# Nanobody design against nucleoside diphosphate kinase 1

The target was nucleoside diphosphate kinase 1 from Mesangiospermae: MEQTFIMIKPDGVQRGLVGDLISRFEKRGFFLRGLKLITVERSFAEKHYEDLSAKPFFAGLVEYIISGPVVAMVWEGKNIVSTGRKMIGATNPSNAEPGTIRADFAIEVGR

The starting nanobody, with residues numbered sequentially along the chain: QVQLQESGGGLVQAGGSLRLSCAASGSISSFLAVGWYRQAPGKEREFVAGILVVDVTKYADSVKGRFTISRDNAKNTVYLQMNSLKPEDTAVYYCAVAGLLRGYGYTLSNLPPDYWGQGTQVTVSS

Folding the sequences together gives this model.
């Protein structure tokens, strides 16, 4: 079976979206293998966004991701990487569909 | 800046055991993953074992049942217990970490580390 990492960003945690995501994944038949409430350290956020370090919005990105706890999870299931991305809303915001969790609250568009 | 220091390597006879340690300068409870990799002379570096922030563990097929990864958050240290060692386990072993944000855009089987240690030599004699 395939496993995937899912992280709910600080604003998603603050707005109470954690329970909704967990409920949707369990109802889809996926298995929660791990869950932890943690904070992203500044040094890791700065390294993650380092190719943007000269941009005027860089400091804001770092402050956002470290502004509060995130929920880190590992889920297991058949085709969970592709199915999980569809359920959370695609990496392109225009692909958000009825019944999906918006991408701006659950999945950062990747590097 | 995260710094990683491996220790516990050495020479051991086949069938023997070693325990590797990786001490981190940052809090290991904040990493997405801490892992062990190894590189034998003339070969590419390969994944050995990893432990995620949520305590899910993964192992290369070649070491399953013989190696155990664990961590002690209070000591900020990750361990690799290596039992039933074989000559083909001879390599430089590296500790590596991936930050939480590596969870974006990568599968758990293909996480590129953010930081590497300097390595510790393990030599298994026949």
């Amino acid at each position: 079976m395939e496993q995937t990492f899912i992280m709910i960003k600080p604003d998603g945690v603050q707005r109470g979206l954690v329970g909704d995501l967990i409920s949707r994944f369990e109802k889809r038949g996926f298995f929660l293998r791990g869950l932890k409430l943690i904070t992203v350290e500044r040094s890791f956020a700065e390294k993650h966004y380092e190719d943007l370090s000269a941009k005027p919005f860089f400091a804001g990105l770092v402050e956002y991701i470290i502004s509060g706890p995130v929920v880190a999870m590992v889920w297991e299931g058949k085709n969970i990487v592709s199915t999980g991305r569809k359920m959370i809303g695609a990496t392109n915001p225009s692909n958000a569909e009825p019944g999906t969790i918006r991408a701006d609250f659950a999945i950062e568009v990747g590097r | 800046q995260v710094q990683l220091q491996e220790s516990g390597g050495g020479l051991v006879q086949a069938g023997g055991s070693l325990r590797l340690s990786c001490a981190a300068s940052g809090s290991i409870s904040s990493f997405l993953a801490v892992g062990w990799y190894r590189q034998a002379p003339g070969k590419e570096r390969e994944f050995v074992a990893g432990i995620l922030v949520v305590d899910v563990t993964k192992y290369a097929d070649s070491v399953k049942g013989r190696f155990t990864i664990s961590r002690d958050n209070a000591k900020n240290t990750v361990y690799l217990q290596m039992n039933s060692l074989k000559p083909e386990d001879t390599a430089v072993y590296y500790c590596a970490v991936a930050g939480l944000l590596r969870g974006y855009g990568y599968t758990l089987s293909n996480l590129p580390p953010d930081y590497w240690g300097q390595g510790t030599q393990v030599t298994v004699s026949s």

All structures and binding effects described here were predicted by computer, not measured.

Variant 1. The prediction was that aspartate in place of Gly99 and asparagine in place of Asp114, both in CDR3, left binding about unchanged. Asp99 gained a hydrogen bond to the target's His48, while Asn114 gave up the contact with its Lys47. Gain and loss may have cancelled, and the starting design remained the parent.

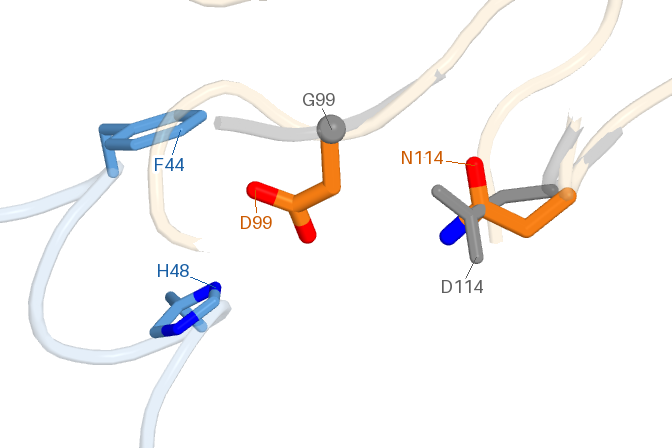
Asp99 and Asn114 near the target's Phe44 and His48, with old side chains gray (overlaid on the new pose), new ones orange and target residues blue. Only one of the repeated predictions is pictured each time, with dashes for its possible hydrogen bonds; the description keeps to bonds found in a majority of the models.

Variant 2. With valine in place of Leu101 and phenylalanine in place of Tyr104 in CDR3, the binder's predicted hold tightened. The pose shifted. Tyr104 had rested on the target's Met7 and Lys9; Phe104, lacking the hydroxyl, settled among Thr4, Ile6, Val81, Gly84, Arg85 and Ile88, a largely nonpolar site, and made a backbone hydrogen bond to Arg85. Val101 lay on the target's Phe5 and Met7, while the binder's Leu100 took over Leu101's former pocket. This became the parent.

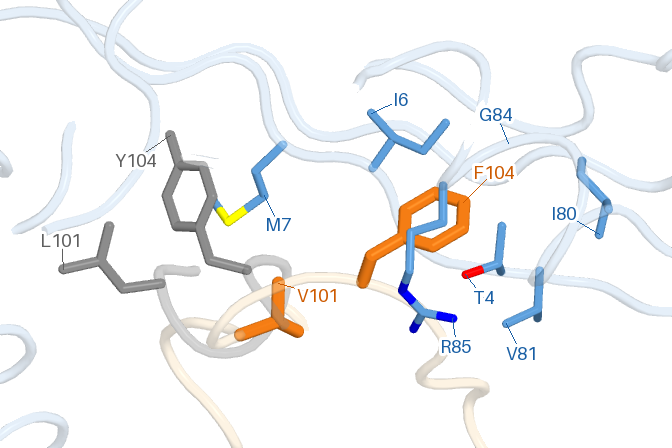
Phe104 and Val101 with the target's Thr4, Met7, Val81 and Arg85, old side chains overlaid.

Variant 3. Isoleucine in place of Leu32 (CDR1) and threonine in place of Leu100 yielded a binder predicted to grip about as firmly as the parent. Ile32 kept the target's Phe5 and added Ile38. Thr100 retained Val40 and His48 but lost Met7, Ala45 and Ile65, perhaps compensating through a backbone hydrogen bond to His48. The parent stayed.

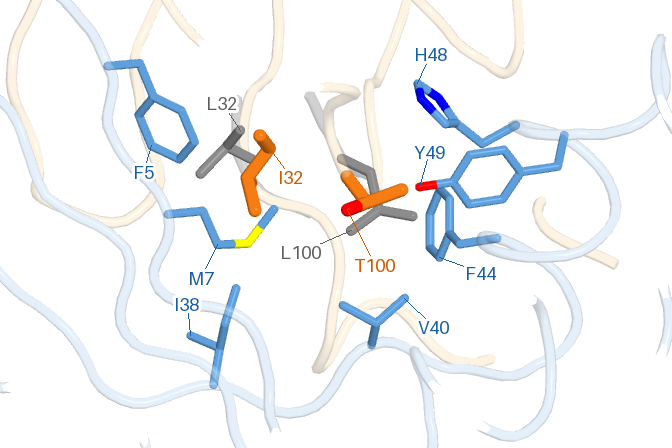
Thr100 and Ile32 with the target's Phe5, Ile38, Val40 and His48.

Variant 4. Modelling suggested that aspartate in place of Gly105 and threonine in place of Leu111, both in CDR3, weakened binding. Asp105 formed a salt bridge with the target's Arg85 but lost glycine's backbone hydrogen bond to Thr4, and Thr111 left the target's Phe5. The charge pair apparently could not repay those losses, and both mutations were dropped.

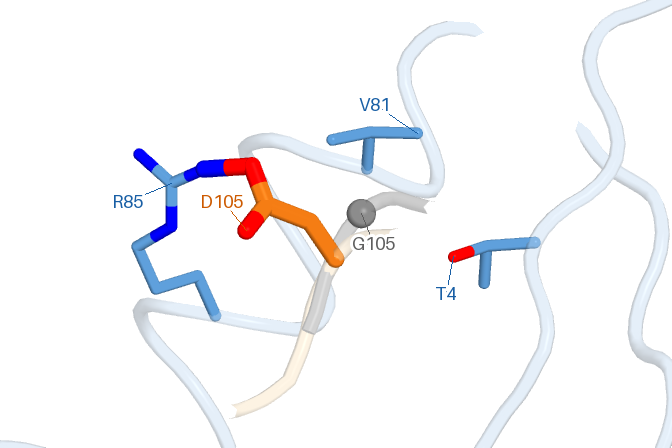
Asp105 with the target's Thr4, Val81 and Arg85.

Variant 5. With arginine in place of Leu100 and tryptophan in place of Phe104, the modelled hold loosened. In a shifted pose, Arg100 traded leucine's nonpolar contacts for salt bridges with the target's Glu50 and Asp51. The bulkier Trp104 reached the target's Val109 but lost Ile6 and the backbone bond to Arg85. Either change could have been costly; neither was kept.

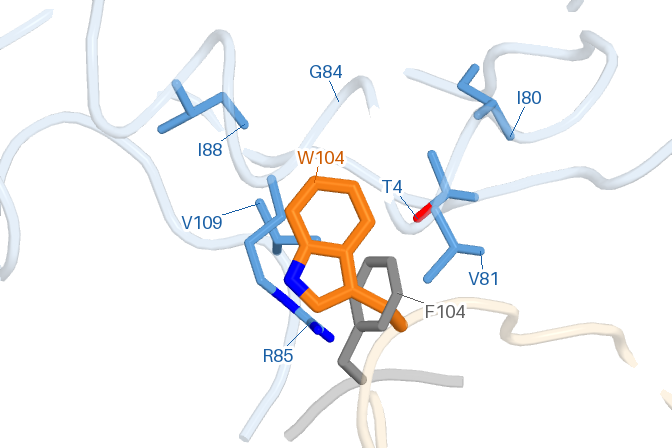
Trp104 with the target's Val81, Arg85, Ile88 and Val109, the old side chain overlaid.

Variant 6. Phenylalanine in place of Leu32 and glutamine in place of Leu100 gave a binder expected to grip less firmly than the parent. Phe32 merely kept the contact with the target's Phe5, while polar Gln100 retained only His48. Lost packing against Met7, Val40 and their neighbours was a plausible cause, and the parent stood.

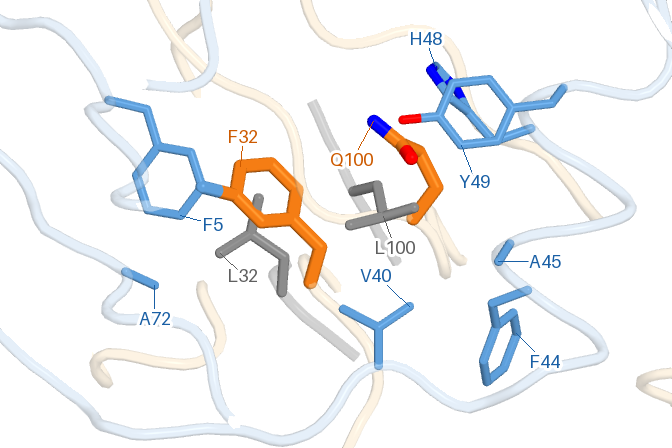
Gln100 and Phe32 with the target's Phe5, Val40 and His48.

Variant 7. The computed result was that asparagine in place of Val56 (CDR2) and methionine in place of Arg102 (CDR3) weakened binding. Asn56 scarcely reached the target's Arg33, where valine had packed. Met102 still lay against His48 and Tyr49, but could not reproduce arginine's salt bridge to Asp51 or its hydrogen bond to the His48 backbone. The pair was discarded.

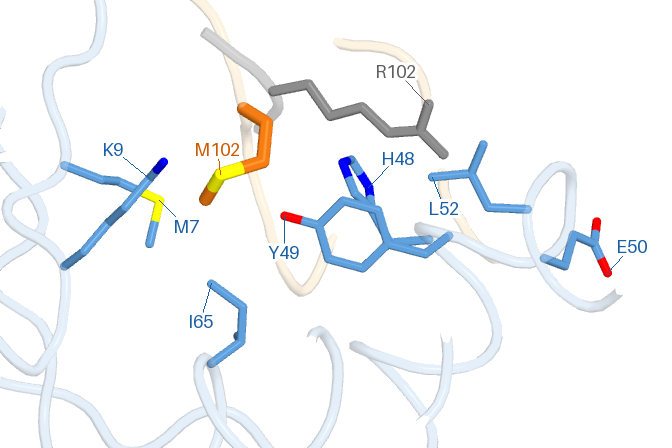
Met102 with the target's Lys9, His48 and Tyr49.

Variant 8. With lysine in place of Ser30 (CDR1) and glycine in place of Asp114, the predicted hold slackened. Lys30 gained a salt bridge to the target's Glu41, but Gly114 lost aspartate's packing and hydrogen bond with His48. Asp114 had lacked that bond in the starting design, which may explain why replacing it was tolerated in variant 1. The parent was retained.

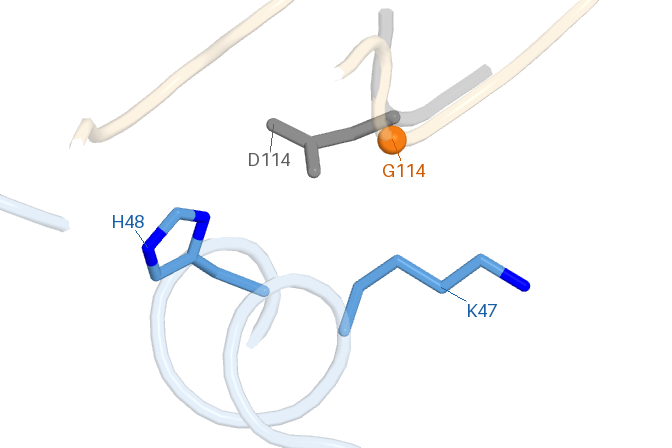
Gly114 with the target's Lys47 and His48.

Variant 9. Threonine in place of both Leu52 and Val54 in CDR2 produced a binder predicted to grip more firmly than the parent. Thr52 kept the target's Phe5 but released Val74, which the binder's Val56 picked up. Thr54 covered the target's Gly34, Leu35 and Lys36 as valine had, and the binder's Leu32 gained the target's Met7. These modest rearrangements did not clearly explain the improvement. This became the parent.

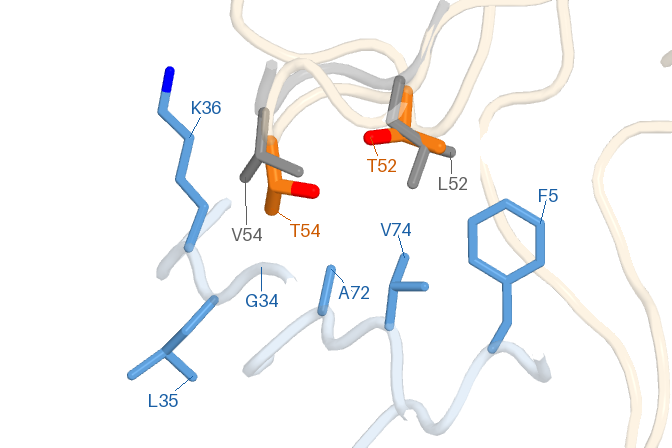
Thr52 and Thr54 with the target's Phe5, Gly34, Leu35, Lys36 and Val74.

Variant 10. The prediction was that histidine in place of Leu100 and methionine in place of Gly105 greatly weakened binding. His100 kept leucine's contacts and added the target's Ile65 and a backbone bond to His48. Met105 lost the backbone bond to Thr4 and entered the site occupied by the binder's Phe104, which lost its packing on Ile6 and Arg85. The two side chains seemed to compete, and the variant was dropped.

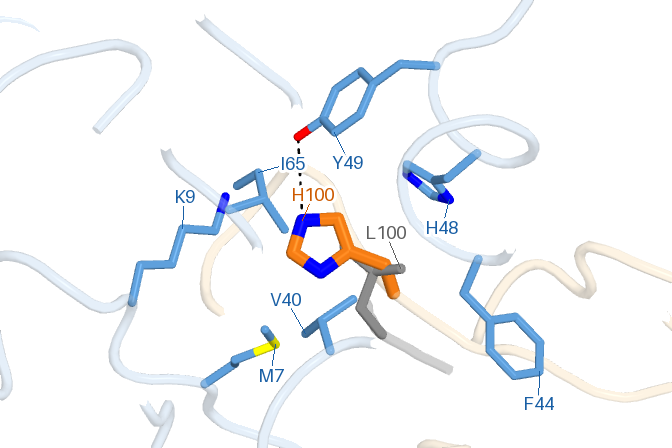
His100 with the target's Met7, Val40, His48, Tyr49 and Ile65.

Variant 11. With tyrosine in place of both Leu32 and Val101, the computed hold loosened sharply. Tyr32 kept the target's Phe5 but lost Met7, and Tyr101 touched Met7 as valine had. The binder's Leu100 and Arg102 both came away from the target's Tyr49, suggesting that the added bulk disturbed CDR3. The parent stayed.

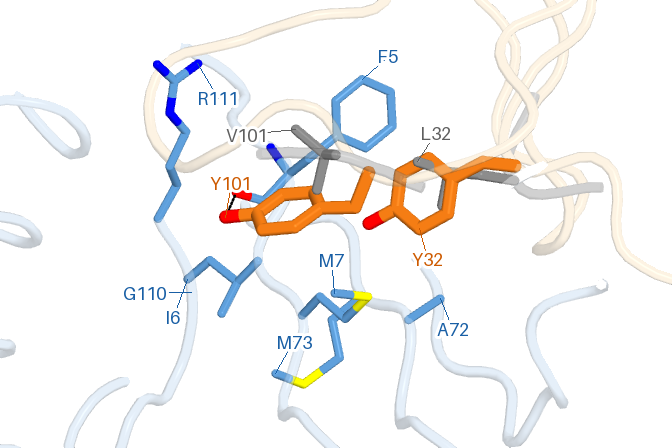
Tyr101 and Tyr32 with the target's Phe5, Ile6 and Met7.

Variant 12. Alanine in place of Gly99 and tyrosine in place of Leu100 yielded a binder expected to grip about as firmly as the parent. Tyr100 added the target's Ile65 and a backbone bond to His48. Ala99 packed on the target's Phe44, but the binder's Val97 and Tyr115 left that ring, possibly offsetting the gains. Neither mutation was carried forward.

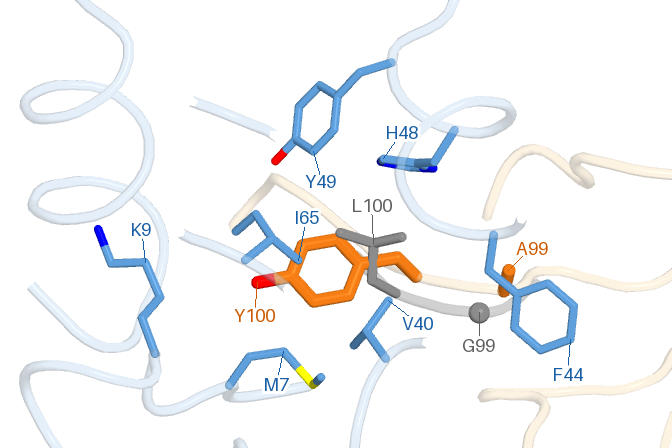
Tyr100 and Ala99 with the target's Met7, Phe44, His48 and Ile65.

Variant 13. Modelling indicated that leucine in place of Phe31 in CDR1 strengthened binding. Both side chains packed on the target's Phe44, so the contacts offered no explanation, although the smaller leucine may have fitted that shared surface more easily. This lone mutation entered the parent.

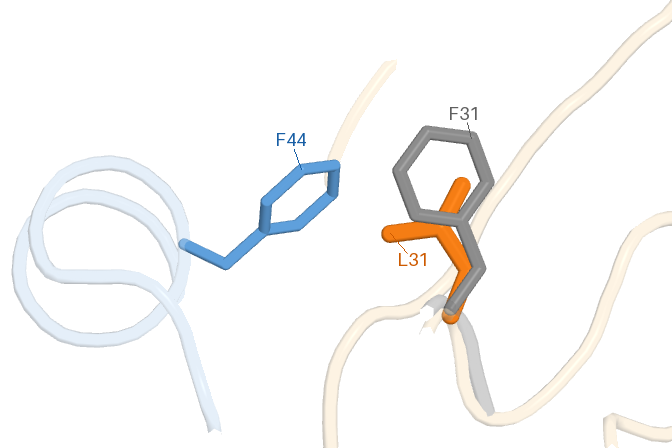
Leu31 with the target's Phe44.

Variant 14. With tyrosine in place of Phe104 and methionine in place of Gly105, the predicted hold became far looser. Met105 lost the backbone bond to the target's Thr4 and took over most of phenylalanine's site, including the backbone bond to Arg85. Tyr104, apparently displaced, lay against the target's Ile88 and Arg102 and paired its backbone with Met7. The parent stood.

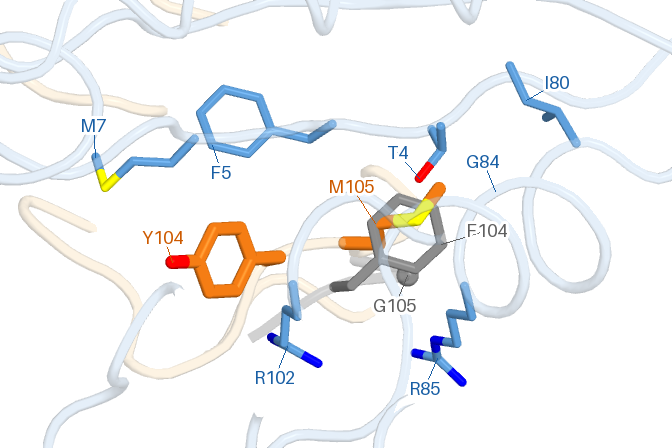
Tyr104 and Met105 with the target's Thr4, Met7, Arg85 and Arg102.

Variant 15. Histidine in place of Leu100 and tyrosine in place of Phe104 gave a binder modelled to grip less firmly than the parent. His100 gained hydrogen bonds to the target's His48 and Tyr49 but left Met7, Val40 and Phe44. Tyr104 touched only Arg85 and Ile88 and lost the backbone bond, even with the binder's Gly105 intact, hinting that its hydroxyl suited the site poorly. Both were dropped.

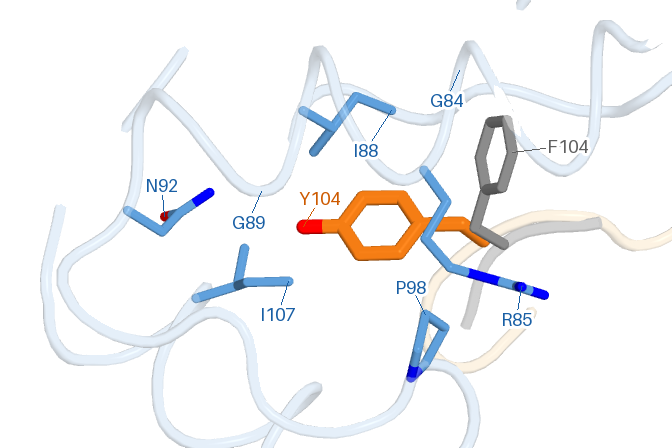
Tyr104 with the target's Gly84, Arg85 and Ile88.

Variant 16. The computed result was that methionine in place of Gly105 and serine in place of Thr107 in CDR3 greatly weakened binding. Met105 again entered the site around the target's Ile6 and Ile88 and lost the backbone bond to Thr4. Ser107, lacking threonine's methyl group, only grazed the target's Gln3. The parent was retained.

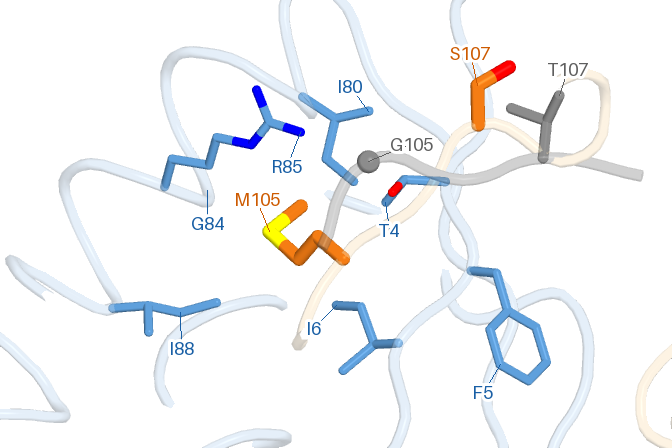
Met105 and Ser107 with the target's Thr4, Ile6, Arg85 and Ile88.

Variant 17. With methionine in place of Gly105 alone, the predicted hold loosened sharply. Met105 kept the backbone bond to the target's Thr4, added one to Phe5 and packed into the site used by the binder's Phe104. However, Phe104 lost its bond to the target's Arg85, and Thr107 left Gln3. Methionine was thus sufficient for a large predicted loss, probably by crowding the loop, and Gly105 stayed.

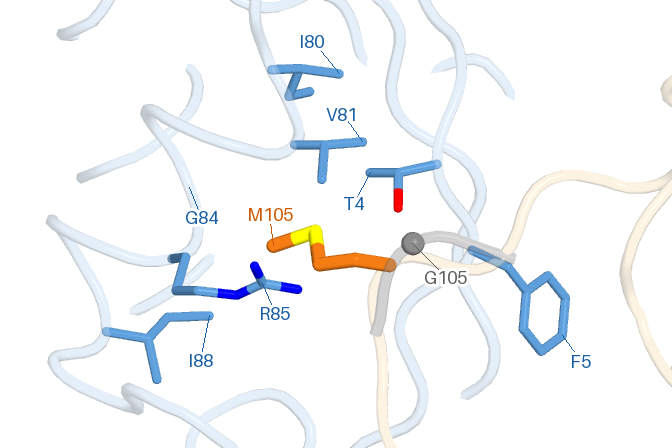
Met105 with the target's Thr4, Phe5, Val81, Arg85 and Ile88.

Variant 18. Isoleucine in place of Val56 and valine in place of Phe104 yielded a binder predicted to grip more firmly than the parent. Ile56 kept the target's Arg33 and Val74. Val104 gave up Ile6, Gly84 and Ile88 but preserved Thr4, Val81 and Arg85, including the backbone bond. The contacts did not explain the gain, though filling the whole site seemed unnecessary. This became the parent.

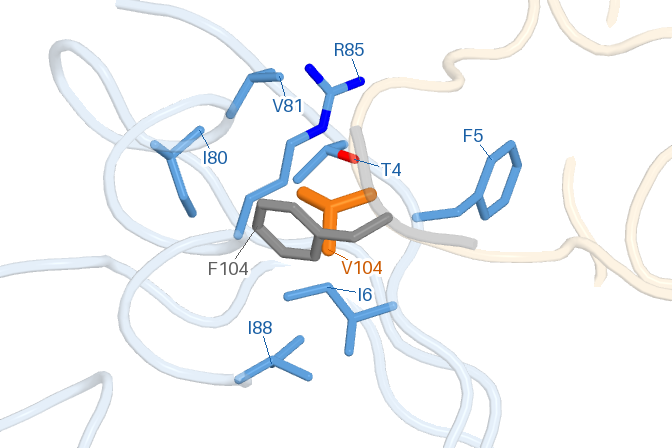
Val104 with the target's Thr4, Val81 and Arg85.

Variant 19. The prediction was that alanine in place of Val104 and glutamate in place of Tyr106 in CDR3 weakened binding. Ala104 kept the backbone bond to the target's Arg85 but lost valine's packing, perhaps being too small. Glu106 preserved the backbone pairing with Phe5 and added a backbone bond to Thr4, while the binder's Arg102 lost its hydrogen bond to the target's His48. Neither mutation was kept.

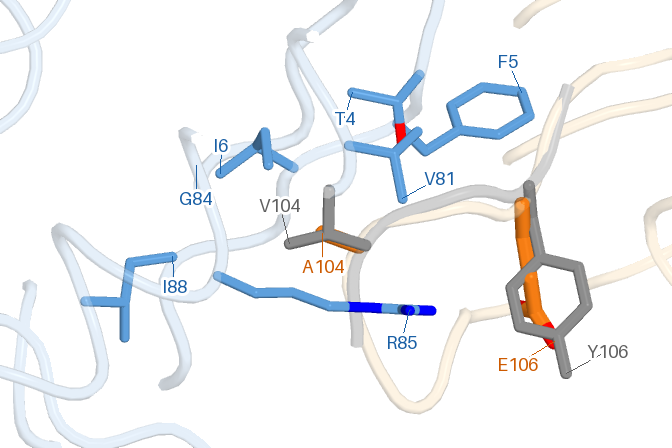
Ala104 and Glu106 with the target's Thr4, Phe5, Val81 and Arg85.

Variant 18 was the best design overall, with a confidently modelled interface and predicted binding far stronger than the starting nanobody's. It carried Leu31, Thr52, Thr54, Ile56, Val101 and Val104.

Its sequence was: QVQLQESGGGLVQAGGSLRLSCAASGSISSLLAVGWYRQAPGKEREFVAGITVTDITKYADSVKGRFTISRDNAKNTVYLQMNSLKPEDTAVYYCAVAGLVRGVGYTLSNLPPDYWGQGTQVTVSS

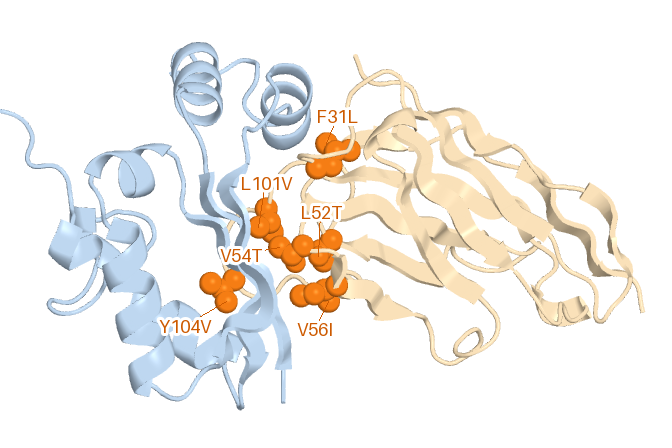
The final complex, with the target pale blue, the binder pale orange and the side chains that differ from the start as orange spheres.

The predictions favored a binder whose CDR3 lay along the target's Thr4 and Phe5 through backbone hydrogen bonds from Gly105 and Tyr106. Beside them, position 104 did best with a nonpolar side chain, valine or phenylalanine, against the target's Val81 and Arg85. Leu100 covered the target's Met7, Val40, His48 and Tyr49, although threonine and tyrosine were tolerated there in paired changes. The binder's Arg102 supplied a positive charge for the target's Asp51, and its Asp114 a hydrogen bond to His48. Elsewhere, modest side chains were favored: Leu31 on the target's Phe44, Leu32, Thr52 and Val101 on Phe5, and Thr54 and Ile56 along the strand from Arg33 to Leu35.

The clearest thing to avoid was methionine at binder position 105. Aromatics at 32, tyrosine at 101, arginine, glutamine or histidine at 100, and a return to tyrosine or a change to tryptophan or alanine at 104 also accompanied weaker predicted binding, though always alongside a second mutation. No variant whose mutations added a salt bridge improved on its parent, so the predictions favored preserving packing and backbone bonds over adding charge pairs.